Biochemist: Which surface of the target, a ferroxidase from Panagrolaimus, does this minibinder cover?

Structural biologist: A face of beta strands and their neighboring loops, with the binder's second and third helices lying across it. All the structures and outcomes we discuss are computed, and none is measured at the bench.

Biochemist: The target sequence is: MLASLRPMCSQWSLFLKRSSCQITTFNQNDYERVAEDTLEHLYDYLDQLPEQVDVEPEYDCSYAMGVFTAKISNKVGTYVINKQSPNRQIWLSSPYSGPKRYDFIDKKWIYSHDNVSMHSLLQKEFEKIFGNDKIRIIQLEKDLAKRV

The binder starts as: DSIEDVMREFEELMEMIENGEDPDDAMEEFDRLFDRYERIWEKIKDPTTRRRITYPFIRLMMMHIRD

This is the structural model for those sequences.
């Protein structure tokens, strides 16, 4: 008889745990750690990209004070990606796709309007720019997901 | 909704932030202006015009980080 009461309580406990994970598991400290990790690894990869693909002489990346920039070429232009700490977001300006705002959802930086991740968008655009399949920006997303 | 109106409102918002206005109100204004900017961006196909209208927005992004 006691066993029949416990299963119902267990169902409510599982429901509350799921709701709590969706609402309270990503605080400001988590944001700061994950956002910094994201931009640092993106910088490290893209700064070394000329070792793997041919780039124009003006190719240049920088990361400082929460702002990542990547000048691709005079023709393509510049990517800017920055932390927006008050909103717990990352903001992107892409020369091809324009402005995007990303939320960290299910271990990915997601644009809510189309559910496409920042890394997926950058992967596609860099493949278009450099005309090859050597771009591994999406691997950075997979690696980030293992660390969070 | 015109690009000039959105750019003017971004410039006004930058001035509010420099004057130490309430960050919560400023972020709500950023979100609203960002949505309008995204819609206008999709309508503009000329690459030169797109680059011109992006510059003030990038400045606003960079100012927000420093605060």

What happens with serine in place of the binder's Phe34 and methionine in place of Ile58?

Structural biologist: Phe34 rests against the target's Trp91, Pro99, Lys100 and Arg101, and Ile58 against its Val80. The mutant is predicted to destabilize the complex, and no reliable binding arrangement emerges. Serine probably leaves the aromatic ring's space unfilled, though methionine may share the blame.

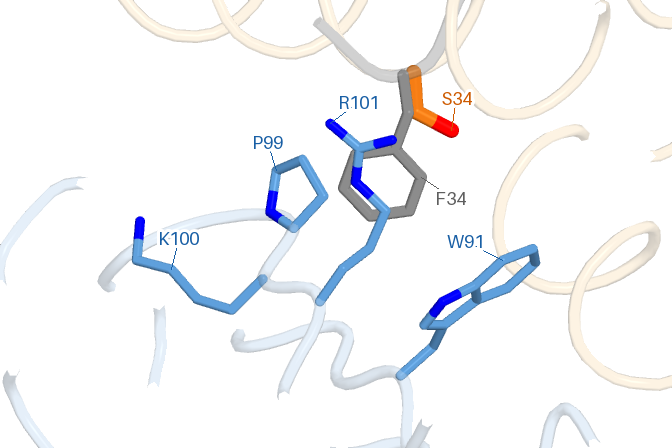
Serine in place of Phe34 beside the target's Trp91, Pro99, Lys100 and Arg101, with the old side chain gray, the new one orange and target residues blue. Each close-up shows one of several predicted models, with close polar atoms joined by dashes; only those that persist from model to model count as bonds in the text.

Biochemist: And histidine in place of Thr54, with alanine in place of Ile65?

Structural biologist: Thr54 only grazes the target's Ser93, while Ile65 touches its Met65, Gly66, Val67, Asn82 and Lys83. The pair is predicted to boost binding and becomes the best design so far. His54 hydrogen-bonds to Ser93 and the Thr78 backbone and lies against Ser94 and Pro95; Ala65 keeps only Val67. Histidine's longer reach to polar partners plausibly helps, but neither substitution is isolated.

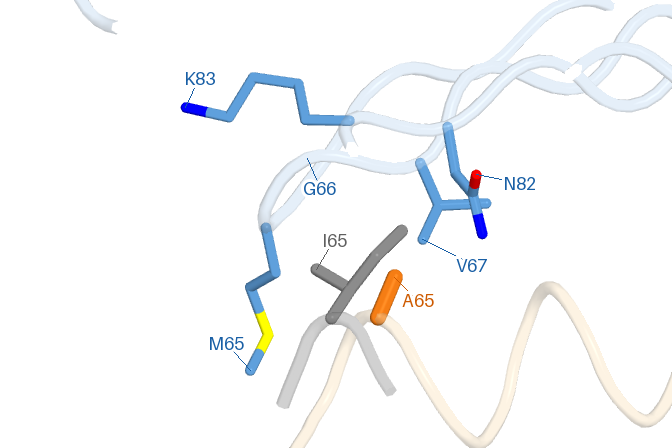
Alanine in place of Ile65, near the target's Met65, Val67 and Asn82.

Biochemist: What about threonine in place of Val6?

Structural biologist: Val6, in the binder's first helix, has no lasting contact with the target. The calculation favors the substitution, so it is carried forward. Threonine makes no lasting contact either, leaving the gain unexplained.

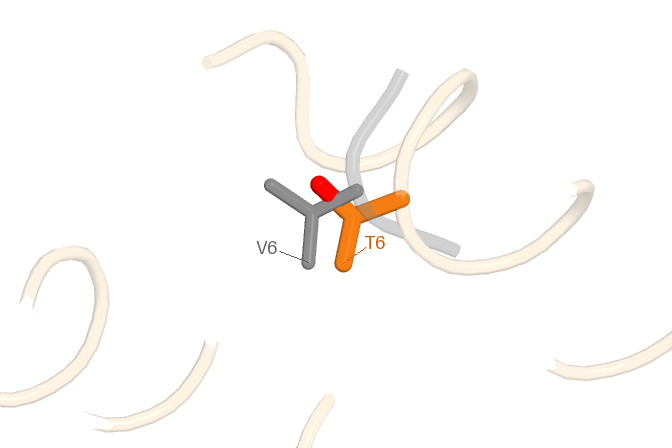
Threonine in place of Val6, with no target residue near enough to draw.

Biochemist: Suppose we put arginine in place of Phe34, asparagine in place of Asp35, phenylalanine in place of Trp41 and serine in place of Arg51.

Structural biologist: Phe34 covers the target's Trp91 and Pro99, and Asp35 forms a salt bridge with its Arg101. Trp41 lines the target's loop from Ser97 to Pro99, hydrogen-bonding to the Ser97 backbone, and Arg51 bonds to the Lys75 backbone. This mutant is strongly disfavored by the calculation, which cannot place it with confidence. Arginine beside the positive Lys100 and Arg101 may be repelled, but several polar links disappear too.

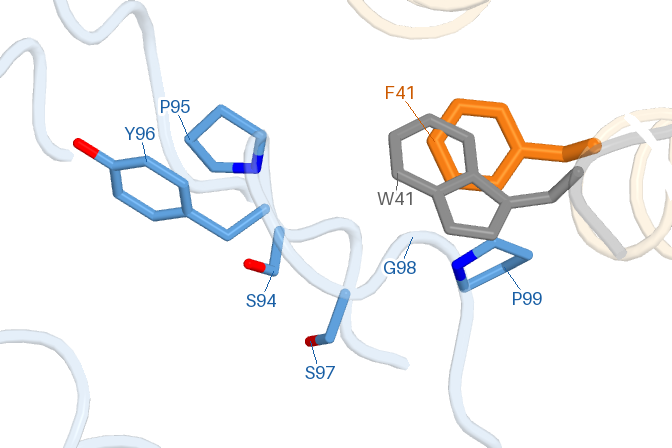
Phenylalanine in place of Trp41, along the target's loop from Ser94 to Pro99.

Biochemist: How about glutamine in place of Met27 and methionine in place of Glu38?

Structural biologist: Met27 touches the target's Pro86; Glu38 touches its Pro99 and pairs with Arg101. Together they are predicted to stabilize the complex, and both stay. Gln27 hydrogen-bonds to the target's Gln84, and Met38 nestles against Pro99 and Tyr111. Those gains apparently outweigh losing the Arg101 salt bridges from both Glu38 and the binder's Asp31.

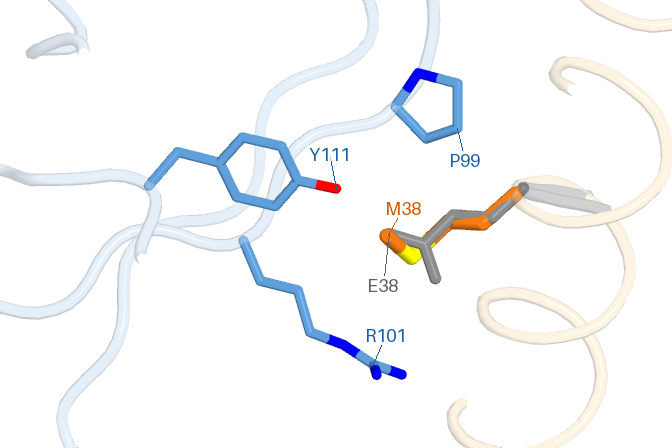
Methionine in place of Glu38, near the target's Pro99, Arg101 and Tyr111.

Biochemist: And alanine in place of Met61?

Structural biologist: Met61 spans the target's Val80, Trp91, Leu92 and Ser93, with a backbone hydrogen bond to Asn82. Binding is predicted to diminish sharply. Alanine just brushes Val67 and Val80, and the binder's Met62 loses Val80. With only one substitution, the inference is fairly direct: a long nonpolar side chain fills space over the strands that a methyl group cannot.

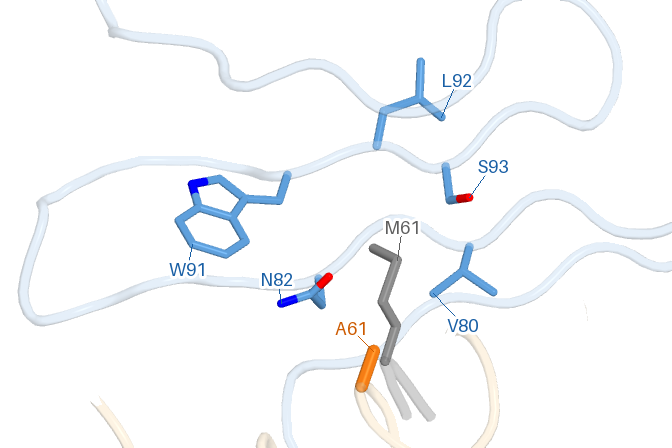
Alanine in place of Met61, over the target's Val80, Asn82 and Trp91.

Biochemist: What of arginine in place of Lys43 with valine in place of Ile58?

Structural biologist: Lys43 has no steady partner on the target, and Ile58 sits on its Thr78 and Val80. The combination is predicted to be harmful and is dropped. Valine keeps those contacts and arginine finds none, but the binder's Arg51, Met61 and Met62 each lose some contact. Which substitution is responsible is unclear.

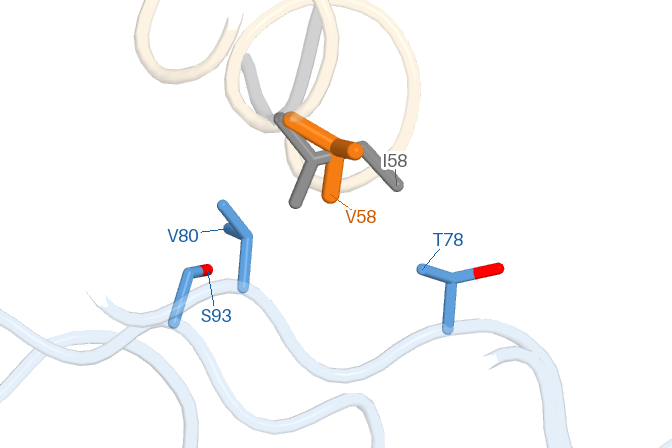
Valine in place of Ile58, near the target's Thr78, Val80 and Ser93.

Biochemist: Take methionine in place of Gln27, arginine in place of Phe34, alanine in place of Met62 and asparagine in place of His64.

Structural biologist: On the target, Gln27 bonds to Gln84, Phe34 covers Trp91 and Pro99, Met62 touches Thr69 and Val80, and His64 skims Asn82 and Gln84. The set is predicted to destabilize the complex severely, leaving no dependable model of it. Suspicion again falls on a charge replacing the ring at 34, although that substitution is never alone.

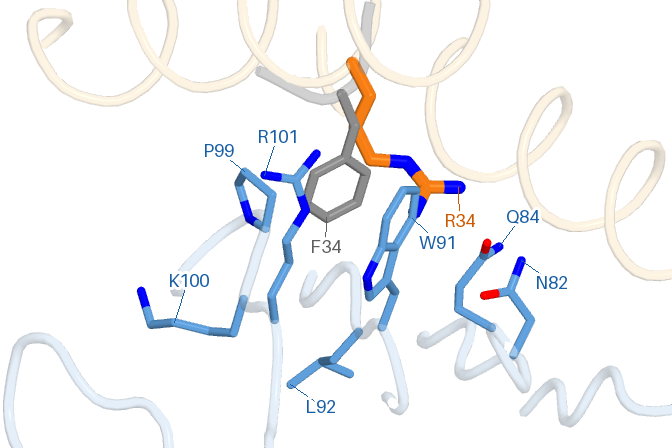
Arginine in place of Phe34, laid onto the earlier design's pose near the target's Trp91, Pro99 and Arg101.

Biochemist: What about isoleucine in place of Phe30, glutamate in place of Asp31, asparagine in place of Phe34 and methionine in place of Arg51?

Structural biologist: Phe30, Asp31 and Phe34 all meet the target's Trp91. Phe30 also touches Gln84, Asp31 has a backbone hydrogen bond with Arg101, and Arg51 bonds to the backbone of Asn74 and Lys75. The calculation heavily disfavors this mutant. Glu31 and Asn34 hydrogen-bond to Asn87 and Arg101 respectively, but Asn34 gives up Pro99, Ile30 hardly reaches Trp91, and Met51 loses the backbone bonds. The new polar links seem poor compensation for the lost packing and bonds.

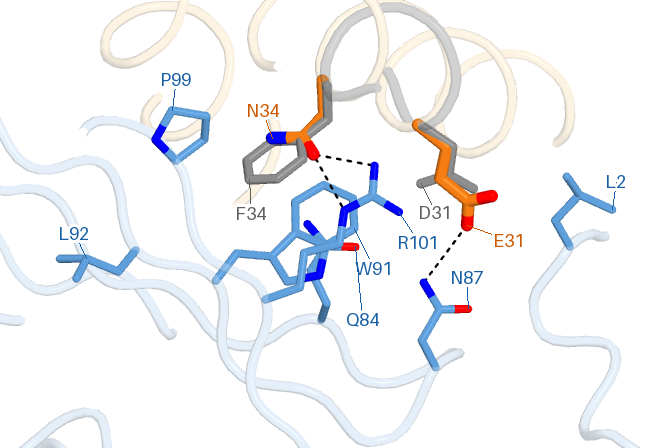
Asparagine in place of Phe34 and glutamate in place of Asp31, near the target's Asn87, Trp91, Pro99 and Arg101.

Biochemist: And isoleucine in place of Met7, arginine in place of Asp24, leucine in place of Phe30 and isoleucine in place of His64?

Structural biologist: Met7 and Asp24 have no steady target contacts. Phe30 touches the target's Gln84 and Trp91, and His64 skims its Asn82 and Gln84. These are predicted to be helpful, giving a new best design so far. The binder shifts: Leu30 keeps Trp91, Ile64 grazes the target's Met65 and Val67, and Asp31 regains its salt bridge, while the binder's Met61 loses Trp91. Smaller leucine may allow a better seating, but the credit cannot be divided.

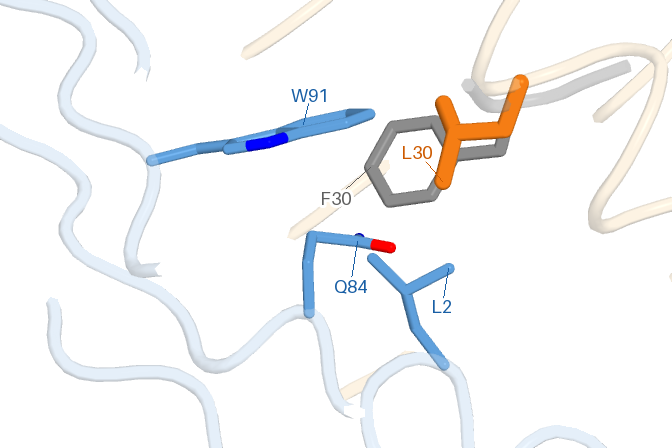
Leucine in place of Phe30 near the target's Gln84 and Trp91, with the old binder laid onto the new pose.

Biochemist: How do phenylalanine in place of Met38 and tyrosine in place of Ala65 fare?

Structural biologist: Met38 contacts the target's Pro99, Arg101 and Tyr111, and Ala65 its Val67. A large drop in binding is predicted. The binder moves, Phe38 retains only Pro99, and Tyr65 reaches nothing beyond Val67. One or both rigid rings may fit poorly.

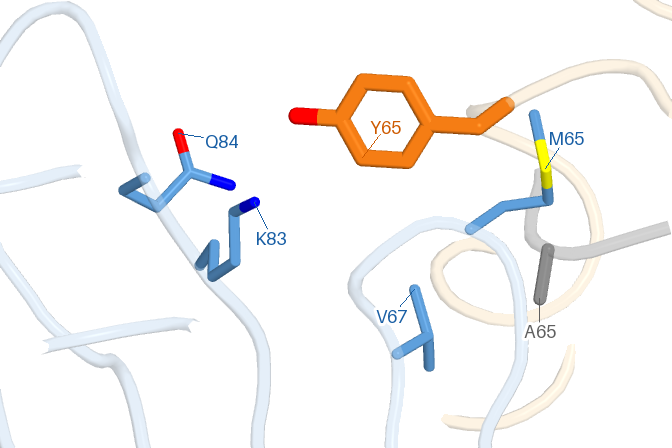
Tyrosine in place of Ala65 near the target's Met65 and Val67, with the old binder laid onto the new pose.

Biochemist: What about glutamate in place of Asp31 by itself?

Structural biologist: Asp31 hydrogen-bonds to the target's Asn87, touches Trp91, and holds Arg101 through a backbone bond and a salt bridge. The substitution is predicted to be harmless but no improvement, so aspartate stays. Glutamate keeps everything except the salt bridge, suggesting that bridge contributes little.

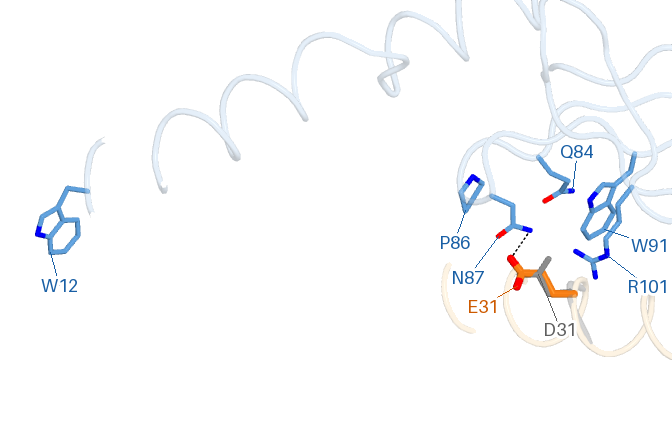
Glutamate in place of Asp31, near the target's Asn87, Trp91 and Arg101.

Biochemist: And valine in place of Ile58 by itself?

Structural biologist: Ile58 still sits on the target's Thr78 and Val80. This time valine is predicted to boost binding, and it joins the best design so far. Its partners are the same, so contacts don't explain the gain. The earlier loss may reflect the accompanying Arg43 or the different binder background.

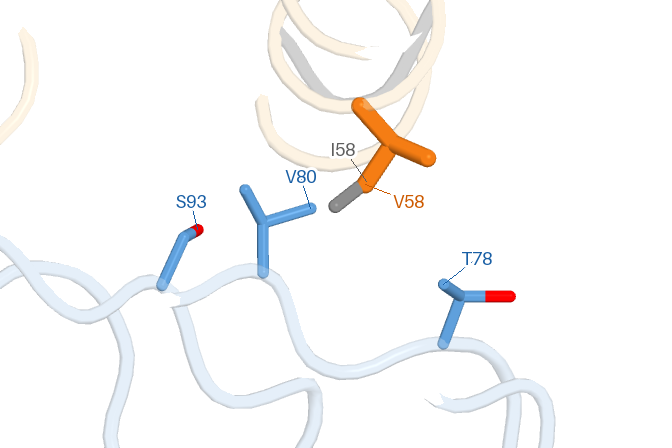
Valine in place of Ile58, beside the target's Thr78 and Val80.

Biochemist: Consider methionine in place of Gln27 with isoleucine in place of Tyr37.

Structural biologist: Gln27 bonds to the target's Gln84 and touches Pro86; Tyr37 bonds to its Ser93 and touches Pro99. The pair is predicted to be very harmful. The binder shifts, Met27 meets the target's Trp12 and Phe15, Ile37 keeps only Pro99, and Asp31 loses its hydrogen bonds. Neither new side chain can replace the old hydrogen bonds, which may have helped position the helix.

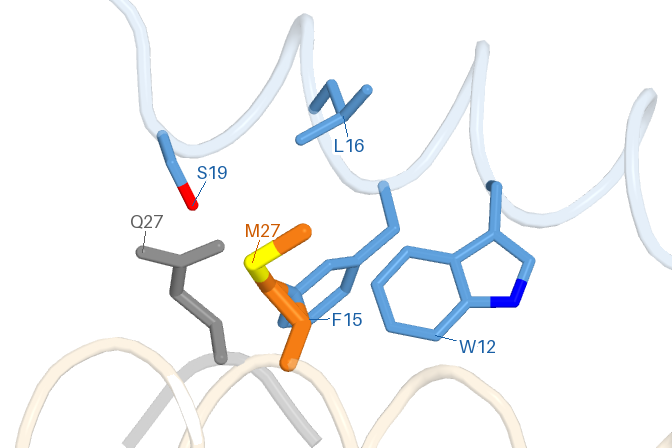
Methionine in place of Gln27 near the target's Trp12 and Phe15, with the old binder laid onto the new pose.

Biochemist: And isoleucine in place of Arg50 with threonine in place of Ile64?

Structural biologist: Both contacts are light: Arg50 with the target's Tyr96, Ile64 with its Met65 and Val67. The mutant is predicted to destabilize the complex greatly. Ile50 grazes Pro95, Thr64 has no steady contact, the binder's Met61 loses Val67, and Asp31 loses its salt bridge. Such modest changes don't readily explain so large an effect.

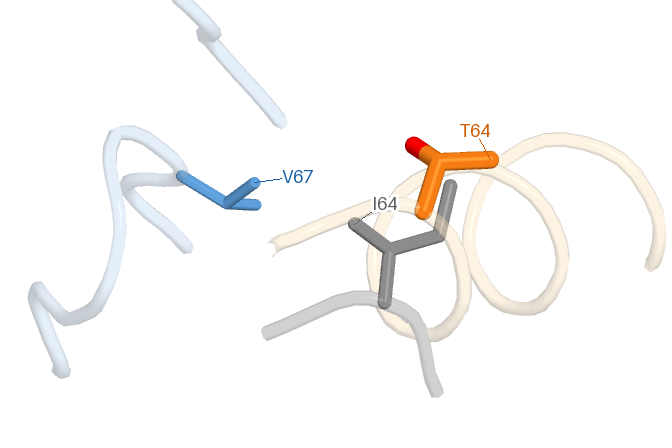
Threonine in place of Ile64, near the target's Val67.

Biochemist: What about leucine in place of Gln27, phenylalanine in place of Leu30, serine in place of Tyr37 and glutamine in place of His54?

Structural biologist: On the target, Gln27 bonds to Gln84, Leu30 touches Trp91, and Tyr37 and His54 both bond to Ser93 while resting on Pro99 and Pro95 respectively. Binding is predicted to diminish steeply. In a shifted arrangement, Phe30 still meets Trp91, but Leu27 loses contact and Ser37 scarcely reaches Pro99. Gln54 keeps histidine's hydrogen bonds without its packing. Altering 27 and 37 together again accompanies Asp31 losing its hold, supporting a positioning role without proving it.

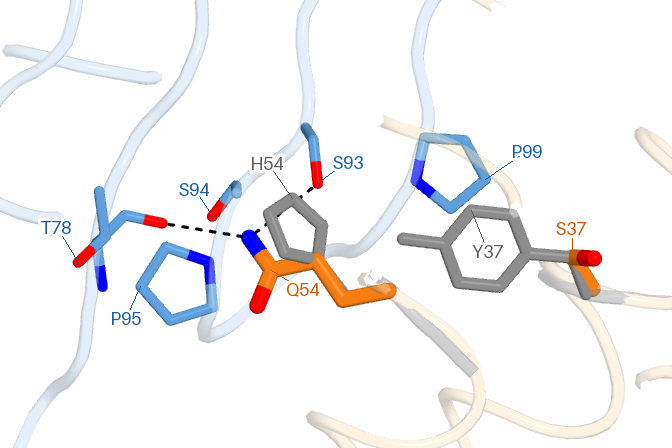
Glutamine in place of His54 and serine in place of Tyr37 near the target's Thr78, Ser93, Pro95 and Pro99, with the old binder laid onto the new pose.

Biochemist: And isoleucine in place of Leu30 with methionine in place of Phe34?

Structural biologist: Both touch the target's Trp91, and Phe34 extends to Pro99, Lys100 and Arg101. The calculation disfavors the pair. Ile30 keeps Trp91, while Met34 loses Lys100 and the binder's Met61 loses Val67. A flexible chain may fill the site less well than a flat ring, though isoleucine could also contribute.

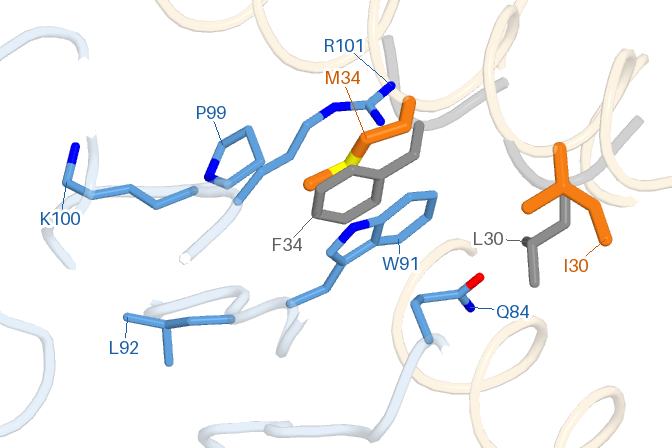
Methionine in place of Phe34 and isoleucine in place of Leu30, near the target's Trp91, Pro99 and Lys100.

Biochemist: Which design comes out best overall?

Structural biologist: The one completed by valine at 58, which is predicted to bind far better than the start, with a confidently modelled interface. Its sequence is: DSIEDTIREFEELMEMIENGEDPRDAQEELDRLFDRYMRIWEKIKDPTTRRRIHYPFVRLMMMIARD

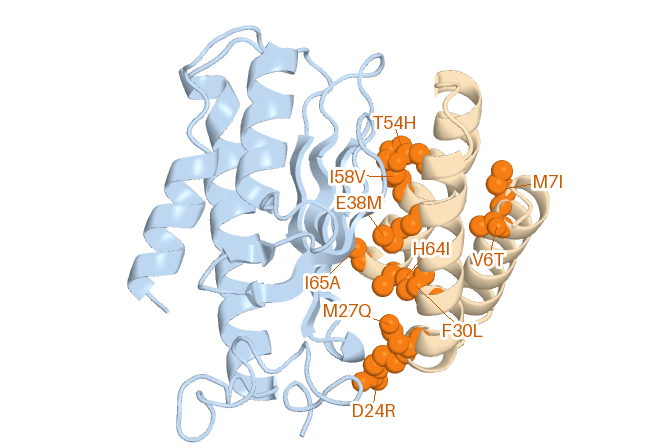
The final complex, with the target pale blue, the binder pale orange and side chains that differ from the start as orange spheres.

Biochemist: So what does this target want from a binder?

Structural biologist: The predictions favor a nonpolar center. The clearest case is the binder's long Met61 over the target's Val67 and Val80. They also favor an aromatic ring at 34 against the target's Trp91 and Pro99, flanked by Leu30 and a flexible Met38, with Trp41 along the loop and compact Val58 and Ala65 over the strands.

Around that center they favor hydrogen bonds: the binder's Gln27 to the target's Gln84, Tyr37 and His54 to its Ser93, and either acidic residue at 31 to its Asn87. The binder's Asp35 keeps a salt bridge with the target's Arg101.

The predictions argue against shrinking 61 to alanine and, more tentatively because those substitutions come in groups, against polar or charged residues at 34, bulky rings at 38 and 65 together, and removing the hydrogen bonds at 27 and 37.